Mutating an antibody Fv against the periplasmic mercury ion-binding protein

The target was the periplasmic mercury ion-binding protein of Pseudomonadota: MRKLLIAALAALPLAALAATPKTVTLEVQNMTCKLCPITVKKSLEKVPGVNAVEVDFDKKTATVTYDPDKAQPEALTEATTNAGYPSAVQK

The starting Fv, numbered sequentially along each chain, was: VH: QVQLVQSGAEVKKPGASVKVSCKAFGYTFTKHFMHWVRQAPGQGLEWVGWINPKNGNTRYAQKFQGRVTMTRDTSISTAYMELSRLRSDDTAVYYCARLSVERGFALDSWGQGTMVTVSS VL: DIQMTQSPSSVSASVGDRVTIACQASQYINNYLNWYQQRPGKAPQLLIYKASTLQSGVPSRFSGSGSGTDFTLTINSLQPEDFATYYCQQSDSDPTTFGGGTKLEIK

Here is the predicted structure of the unmutated complex.
Amino acid sequence: MRKLLIAALAALPLAALAATPKTVTLEVQNMTCKLCPITVKKSLEKVPGVNAVEVDFDKKTATVTYDPDKAQPEALTEATTNAGYPSAVQK
Amino acid sequence: QVQLVQSGAEVKKPGASVKVSCKAFGYTFTKHFMHWVRQAPGQGLEWVGWINPKNGNTRYAQKFQGRVTMTRDTSISTAYMELSRLRSDDTAVYYCARLSVERGFALDSWGQGTMVTVSS
Amino acid sequence: DIQMTQSPSSVSASVGDRVTIACQASQYINNYLNWYQQRPGKAPQLLIYKASTLQSGVPSRFSGSGSGTDFTLTINSLQPEDFATYYCQQSDSDPTTFGGGTKLEIK
């Protein structure tokens, strides 16, 4: 009984390890105030599948680590845009 | 092909209001901010503000705050700019222009302009 | 607000000449600097975005350069259809602001 429950829980971590996270950098317009990085970060963190967000105020960028099975770059740019910060994937 | 078609010229008295329309063609209207820019005769370009057509959020230049209202009707892909308490120095061509995030946040498509003349 | 200073305010040149127009921002704007052409009686049209990238359909005789605060537009081998007013614009932040314009007159 206890051994089967542990085995089932162990299988769940293996399935999670199959997902390879991706990283994308967004160029962000209007990031000119000291609280702007917080708002940008929060808007991205609300997107399902986002694992980490790093905002660089000096470069006006947001670097997002995400699960590609749950999120796509278009959802990330839409999130900041709807918060008043238009963005595009940096290339 | 992206096209922005604006309403026709307007002649107004001081103290009146004007509402300019901008109908969008050839793209998904809600995916791009719409900017408004004006140009007085013989003068340069002056930003008035923007609207996010998806949610209706706006931002206006300080000098127009309290006199300008930007709205949209997503069902007909049309943006509007209303300027109230008109005065002679509001005489200008008013342009709508589409924001392109993939083109460096430039205004990559412009309407033909709407001349608004304010004279007593 | 970011002030954009554009010079010269006007220039006369001959067909085939090279013309350079300068634009200076009052603070750092990275490469978020765009150029527009406006022919008499017409709306502005995007020429160059992100300081140096030509918009689709723009002839290769147009080029842009610069970053930070100092930018230039260059027209190589000036053509009669290039008679227009040229504006720079910073797209870094609200309020987006334009240079005062440069009127290009063909001799």

All structures and outcomes here were computed by a predictive model, not measured.

The first mutant put methionine in place of VH Phe105 in CDR-H3 and ranked far lower than the start. The ring had lain against target Glu27, Val28, Gln29, Pro86 and Ser87, and without it the complex could not be modelled reliably. A slim, flexible side chain probably could not cover that broad patch.

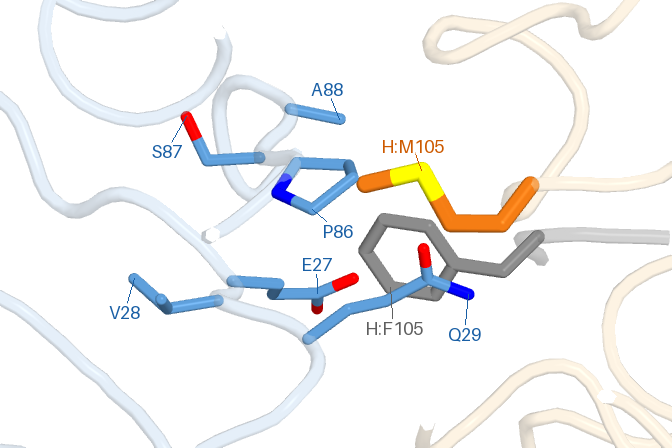
Methionine (orange) in place of VH Phe105 (gray), with target Glu27 to Gln29 and Pro86 to Ala88 (blue). Each close-up shows one of several predicted models, with close polar atoms joined by dashes; the discussion ignores those that don't recur across predictions.

Tyrosine in place of VL Asp94 in CDR-L3 gave a large predicted loss. The aspartate had nestled against Asn30 in a target loop, hydrogen bonding through both backbone and side chain. The mutant's placement was uncertain, but a bulky ring may have suited this close polar fit poorly.

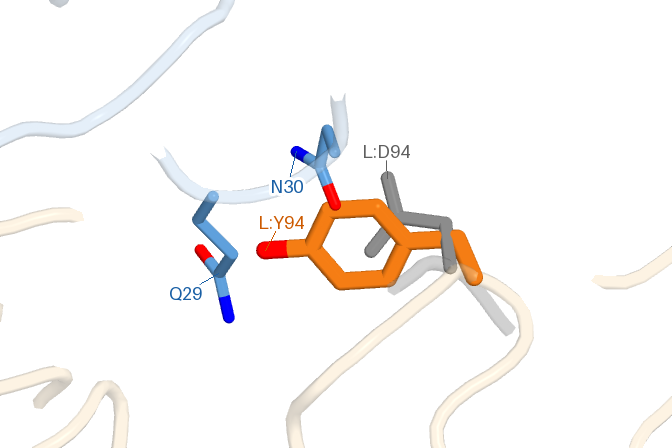
Tyrosine in place of VL Asp94, laid onto the earlier pose, with target Gln29 and Asn30.

With leucine in place of VL Tyr32 in CDR-L1 and lysine in place of VL Asp94, the Fv ranked far worse. The original side chains had hydrogen bonded to target Glu27 and Asn30, respectively. No dependable structure emerged, and the cost could not be divided between the mutations.

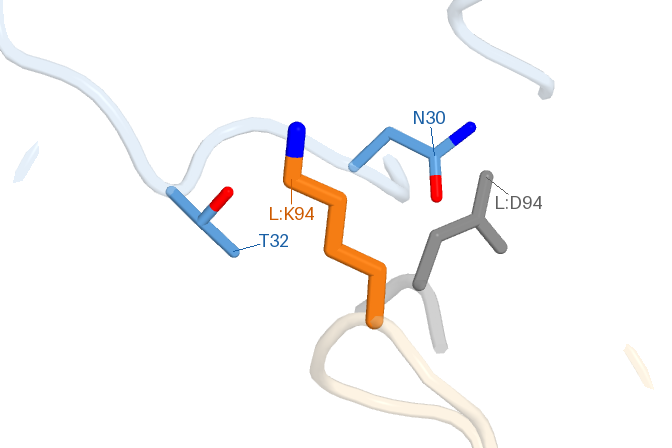
Lysine in place of VL Asp94, with target Asn30 and Thr32.

Glycine in place of VH Leu99 in CDR-H3, together with phenylalanine in place of VL Tyr32, was predicted to weaken binding greatly. This removed a side chain resting on target Pro86 and the hydroxyl available to target Glu27. Either could have mattered, and the model settled on no clear arrangement.

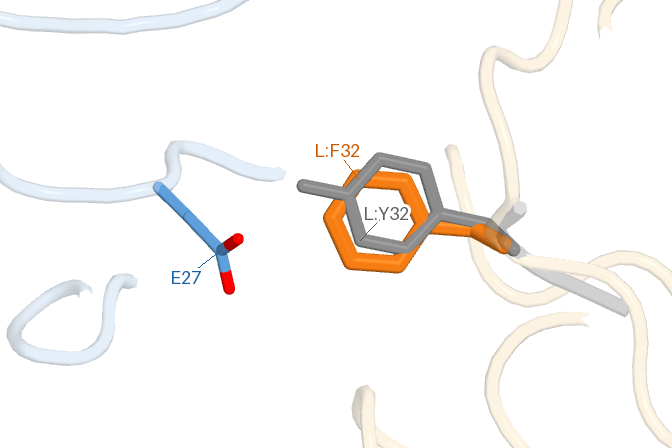
Phenylalanine in place of VL Tyr32, with target Glu27.

Lysine in place of VL Asp92 in CDR-L3 ranked far lower. The aspartate had formed a salt bridge with target Lys60 and a main-chain hydrogen bond with target Asn30. Repulsion between the lysines was a plausible cause, though the modelled complex was too uncertain to show it.

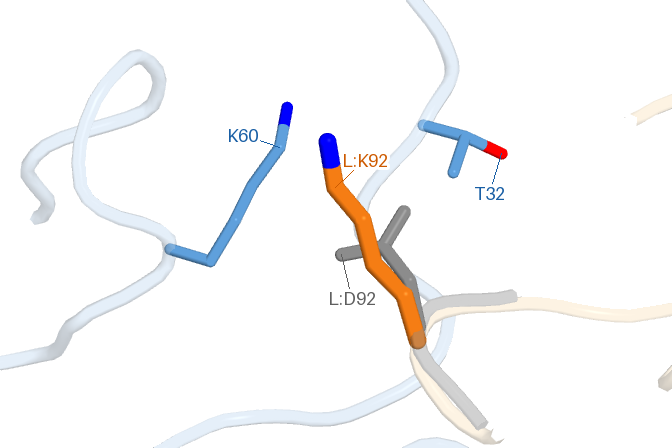
Lysine in place of VL Asp92, with target Thr32 and Lys60.

Leucine in place of VL Asp92 gave a predicted gain, and this mutant became the incumbent. It kept the main-chain bond to target Asn30 and traded the salt bridge for packing against target Lys60. Lysine has a long hydrocarbon stem beneath its charge, which may explain why a nonpolar neighbor suited it.

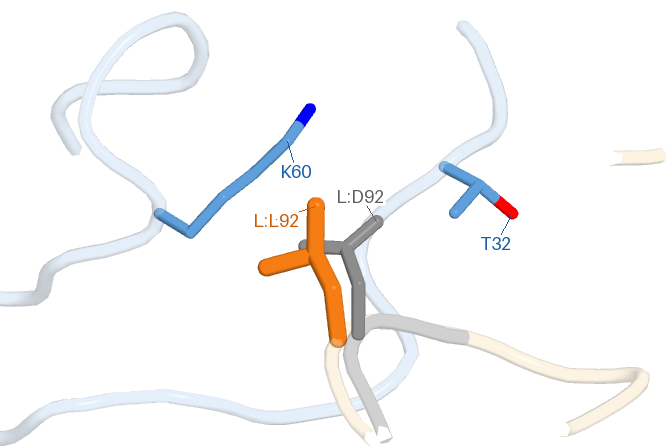
Leucine in place of VL Asp92, with target Thr32 and Lys60.

Tryptophan in place of VH Phe33 in CDR-H1, with isoleucine in place of VH Val101 in CDR-H3, ranked lower than the incumbent. The larger ring retained target Thr81 and Pro86 and added Gly84. Isoleucine met only target Ser87, whereas valine had also reached Pro86 and Ala88. That lost packing might explain the result, but this mutant did not separate the mutations.

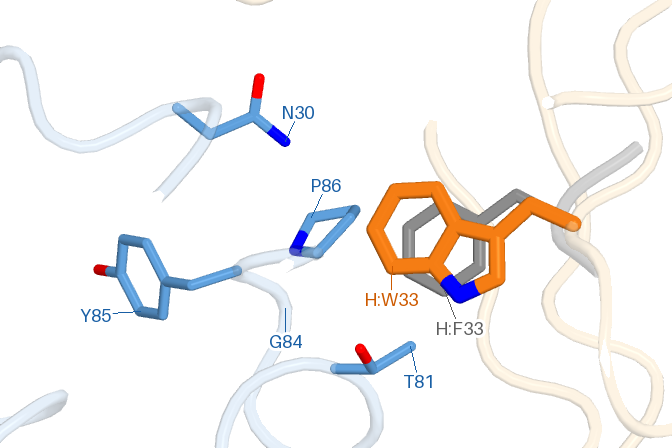
Tryptophan in place of VH Phe33, with target Thr81, Gly84 and Pro86.

The modelled interaction got much weaker with leucine in place of VH Asn52 in CDR-H2 and tyrosine in place of VL Leu92. The new leucine pressed against target Thr81, which asparagine had only grazed, and VH Lys54 gained contact with target Asn82. The tyrosine stayed against target Lys60 and bonded to the backbone of target Asp58. However, VL positions 92 and 94 both lost their hydrogen bonds to target Asn30, which may have outweighed the new contacts.

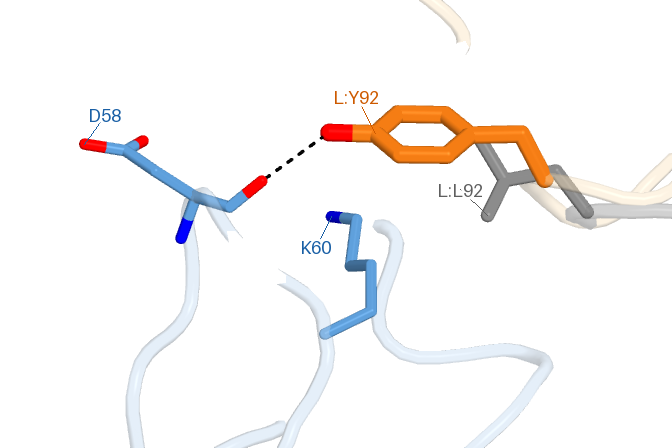
Tyrosine in place of VL Leu92, with target Asp58 and Lys60.

Phenylalanine in place of VH Val101 and leucine in place of VL Ser93 in CDR-L3 brought a large predicted loss. Valine had fitted against target Pro86, Ser87 and Ala88, and serine against target Thr32. Both replacements were larger, so crowding was possible, but there was no trustworthy structure to check.

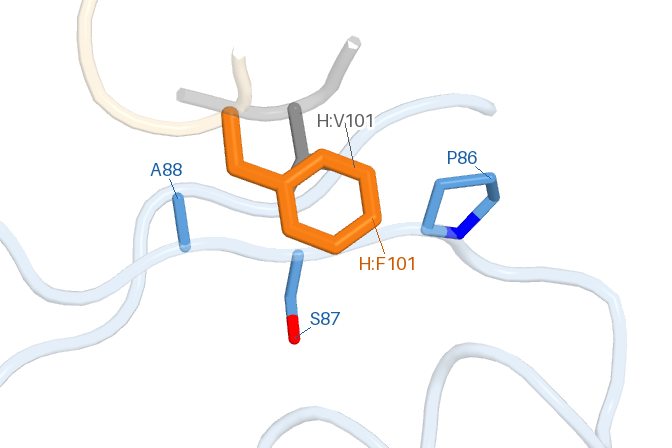
Phenylalanine in place of VH Val101, with target Pro86, Ser87 and Ala88.

Tryptophan in place of VH Phe33, now with tyrosine in place of VH Lys54 in CDR-H2, was predicted to strengthen binding. Both joined VL Leu92 in the incumbent. Tryptophan again extended its packing to target Gly84, while tyrosine gave up lysine's salt bridge with target Glu78 to lie against Asn82. Broader aromatic cover of this helix and the adjoining loop may have helped, though neither mutation was tested alone.

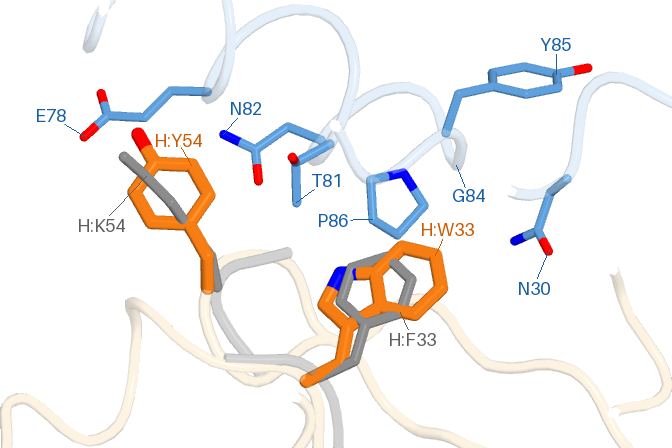
Tryptophan in place of VH Phe33 and tyrosine in place of VH Lys54, with target Glu78, Thr81, Asn82, Gly84 and Pro86.

Threonine in place of VL Asp94 ranked higher and was carried forward. In the preceding incumbent, aspartate had still touched target Asn30 but retained only the backbone hydrogen bond. Threonine kept that bond and restored side-chain bonding, suggesting that its compact shape and hydroxyl matched the asparagine better.

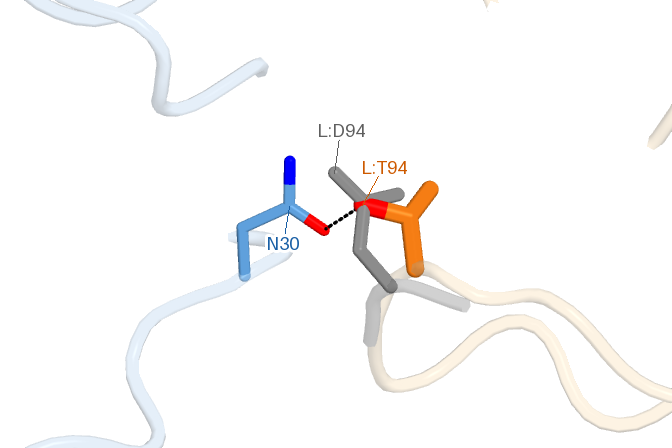
Threonine in place of VL Asp94, with target Asn30.

Tryptophan in place of VH Tyr54 left the ranking essentially unchanged, so tyrosine stayed. Either ring rested on target Asn82, and the larger one apparently found nothing further to grip.

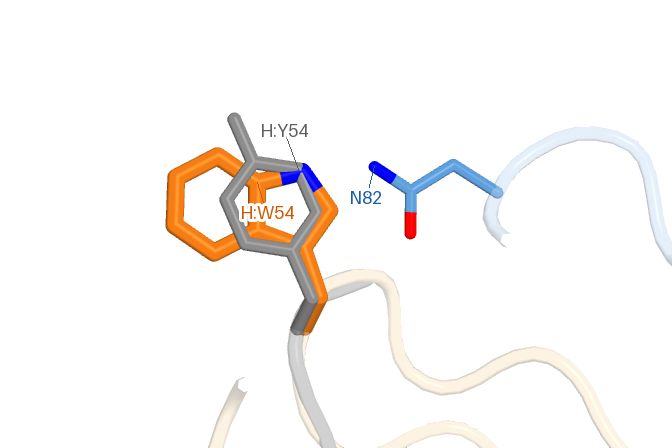
Tryptophan in place of VH Tyr54, with target Asn82.

Isoleucine in place of VL Leu92, combined with arginine in place of VL Ser93, ranked far worse. Isoleucine preserved the main-chain bond to target Asn30, and arginine leaned on target Thr32, which serine only brushed in the incumbent. Next door, VL Thr94 lost its side-chain bond to target Asn30, hinting that the pair had disturbed the fit of CDR-L3.

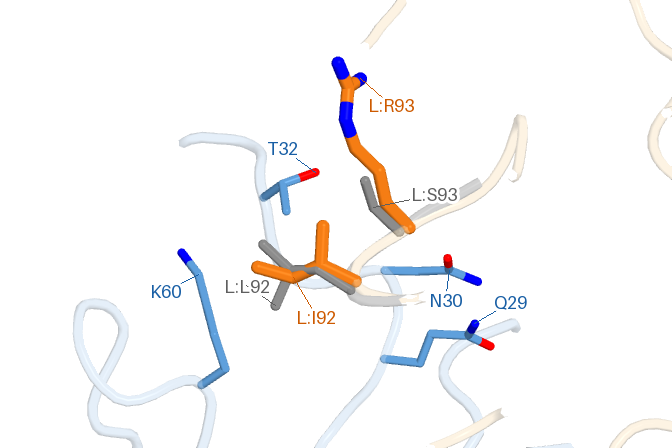
Isoleucine in place of VL Leu92 and arginine in place of VL Ser93, with target Gln29, Asn30, Thr32 and Lys60.

Lysine in place of VL Tyr32 made little predicted difference and was not kept. A salt bridge to target Glu27 replaced tyrosine's hydrogen bond and packing there. Meanwhile VL Lys50 lost its own bridge to that glutamate and VH Phe105 lost touch with target Val28, so the changes may have cancelled out.

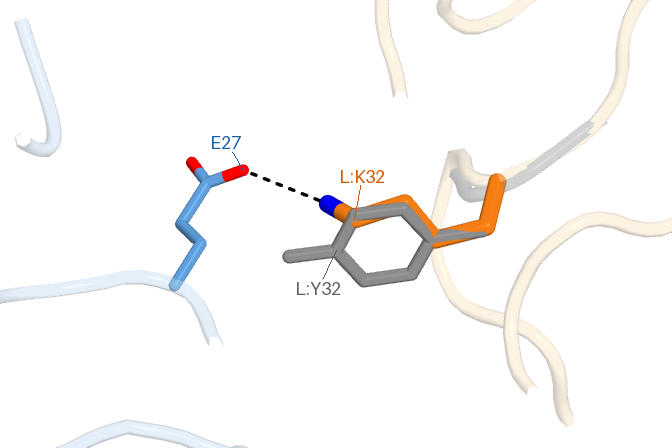
Lysine in place of VL Tyr32, with target Glu27.

Leucine in place of both VH Trp33 and VL Thr94 made the modelled interaction much weaker. VH Leu33 no longer reached target Gly84, and VL Leu94 touched target Asn30 but kept only the backbone bond. VH Tyr54 and Asn55 also let go of target Asn82, and VL Tyr32 lost its bond to target Glu27. New packing by VL Leu92 on target Lys60 and VL Ser93 on target Thr32 apparently could not compensate.

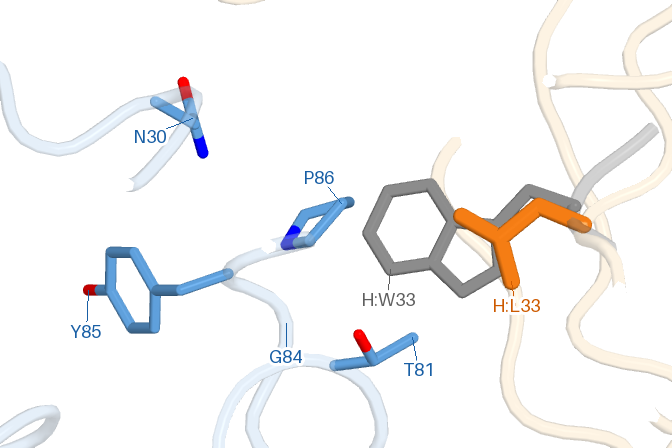
Leucine in place of VH Trp33, with target Thr81, Gly84 and Pro86.

Tyrosine in place of VH Trp33, with lysine in place of VL Tyr32, ranked about level with the incumbent, which was retained. The new tyrosine missed target Gly84 but covered Thr81 and Pro86 and hydrogen bonded to the Thr81 backbone. Lysine again paired with target Glu27. Since that lysine had been neutral alone, tyrosine seemed a fair substitute for tryptophan.

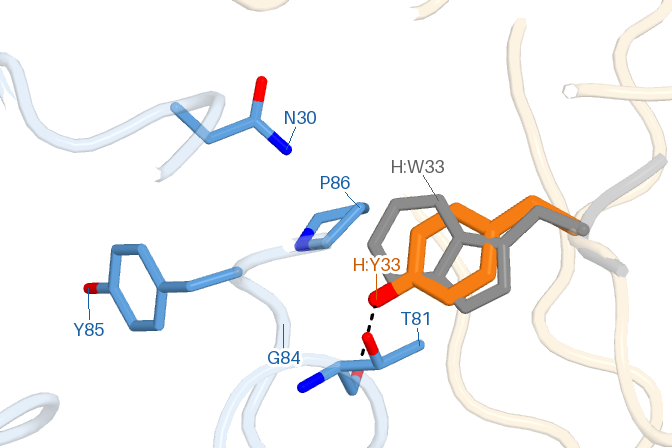
Tyrosine in place of VH Trp33, with target Thr81, Gly84 and Pro86.

The best design carried VH Trp33, VH Tyr54, VL Leu92 and VL Thr94. It ranked far higher than the start, with a confidently predicted interface: VH: QVQLVQSGAEVKKPGASVKVSCKAFGYTFTKHWMHWVRQAPGQGLEWVGWINPYNGNTRYAQKFQGRVTMTRDTSISTAYMELSRLRSDDTAVYYCARLSVERGFALDSWGQGTMVTVSS VL: DIQMTQSPSSVSASVGDRVTIACQASQYINNYLNWYQQRPGKAPQLLIYKASTLQSGVPSRFSGSGSGTDFTLTINSLQPEDFATYYCQQSLSTPTTFGGGTKLEIK

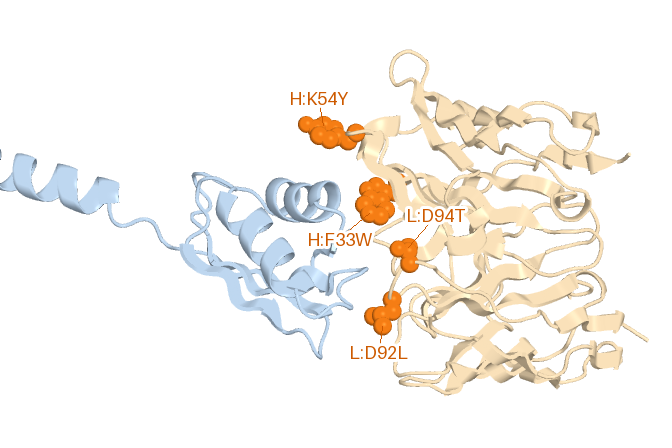
The final complex, with the target pale blue, the Fv pale orange and the mutated side chains as orange spheres.

Overall, the predictions favored a binder that covered the surface around target Pro86 with nonpolar side chains: phenylalanine at VH 105, leucine at VH 99 and a small valine at VH 101, although the last two were changed only in paired mutants. Toward target Thr81 and Asn82, they favored tryptophan or tyrosine at VH 33 and 54, with VH Asn52 and Asn55 supplying hydrogen bonds. VH Lys31 paired with target Glu78 in the final model.

On the VL side, they favored keeping CDR-L3 hydrogen bonded to target Gln29 and Asn30, with serine at 91, leucine at 92 and a small, polar threonine at 94. Target Glu27 was served by VL Tyr32 and Lys50, and another lysine added nothing. The predictions argued against methionine at VH 105, lysine at VL 92, tyrosine at VL 94, and combinations that enlarged VL Ser93 or gained packing at the expense of hydrogen bonds to target Asn30.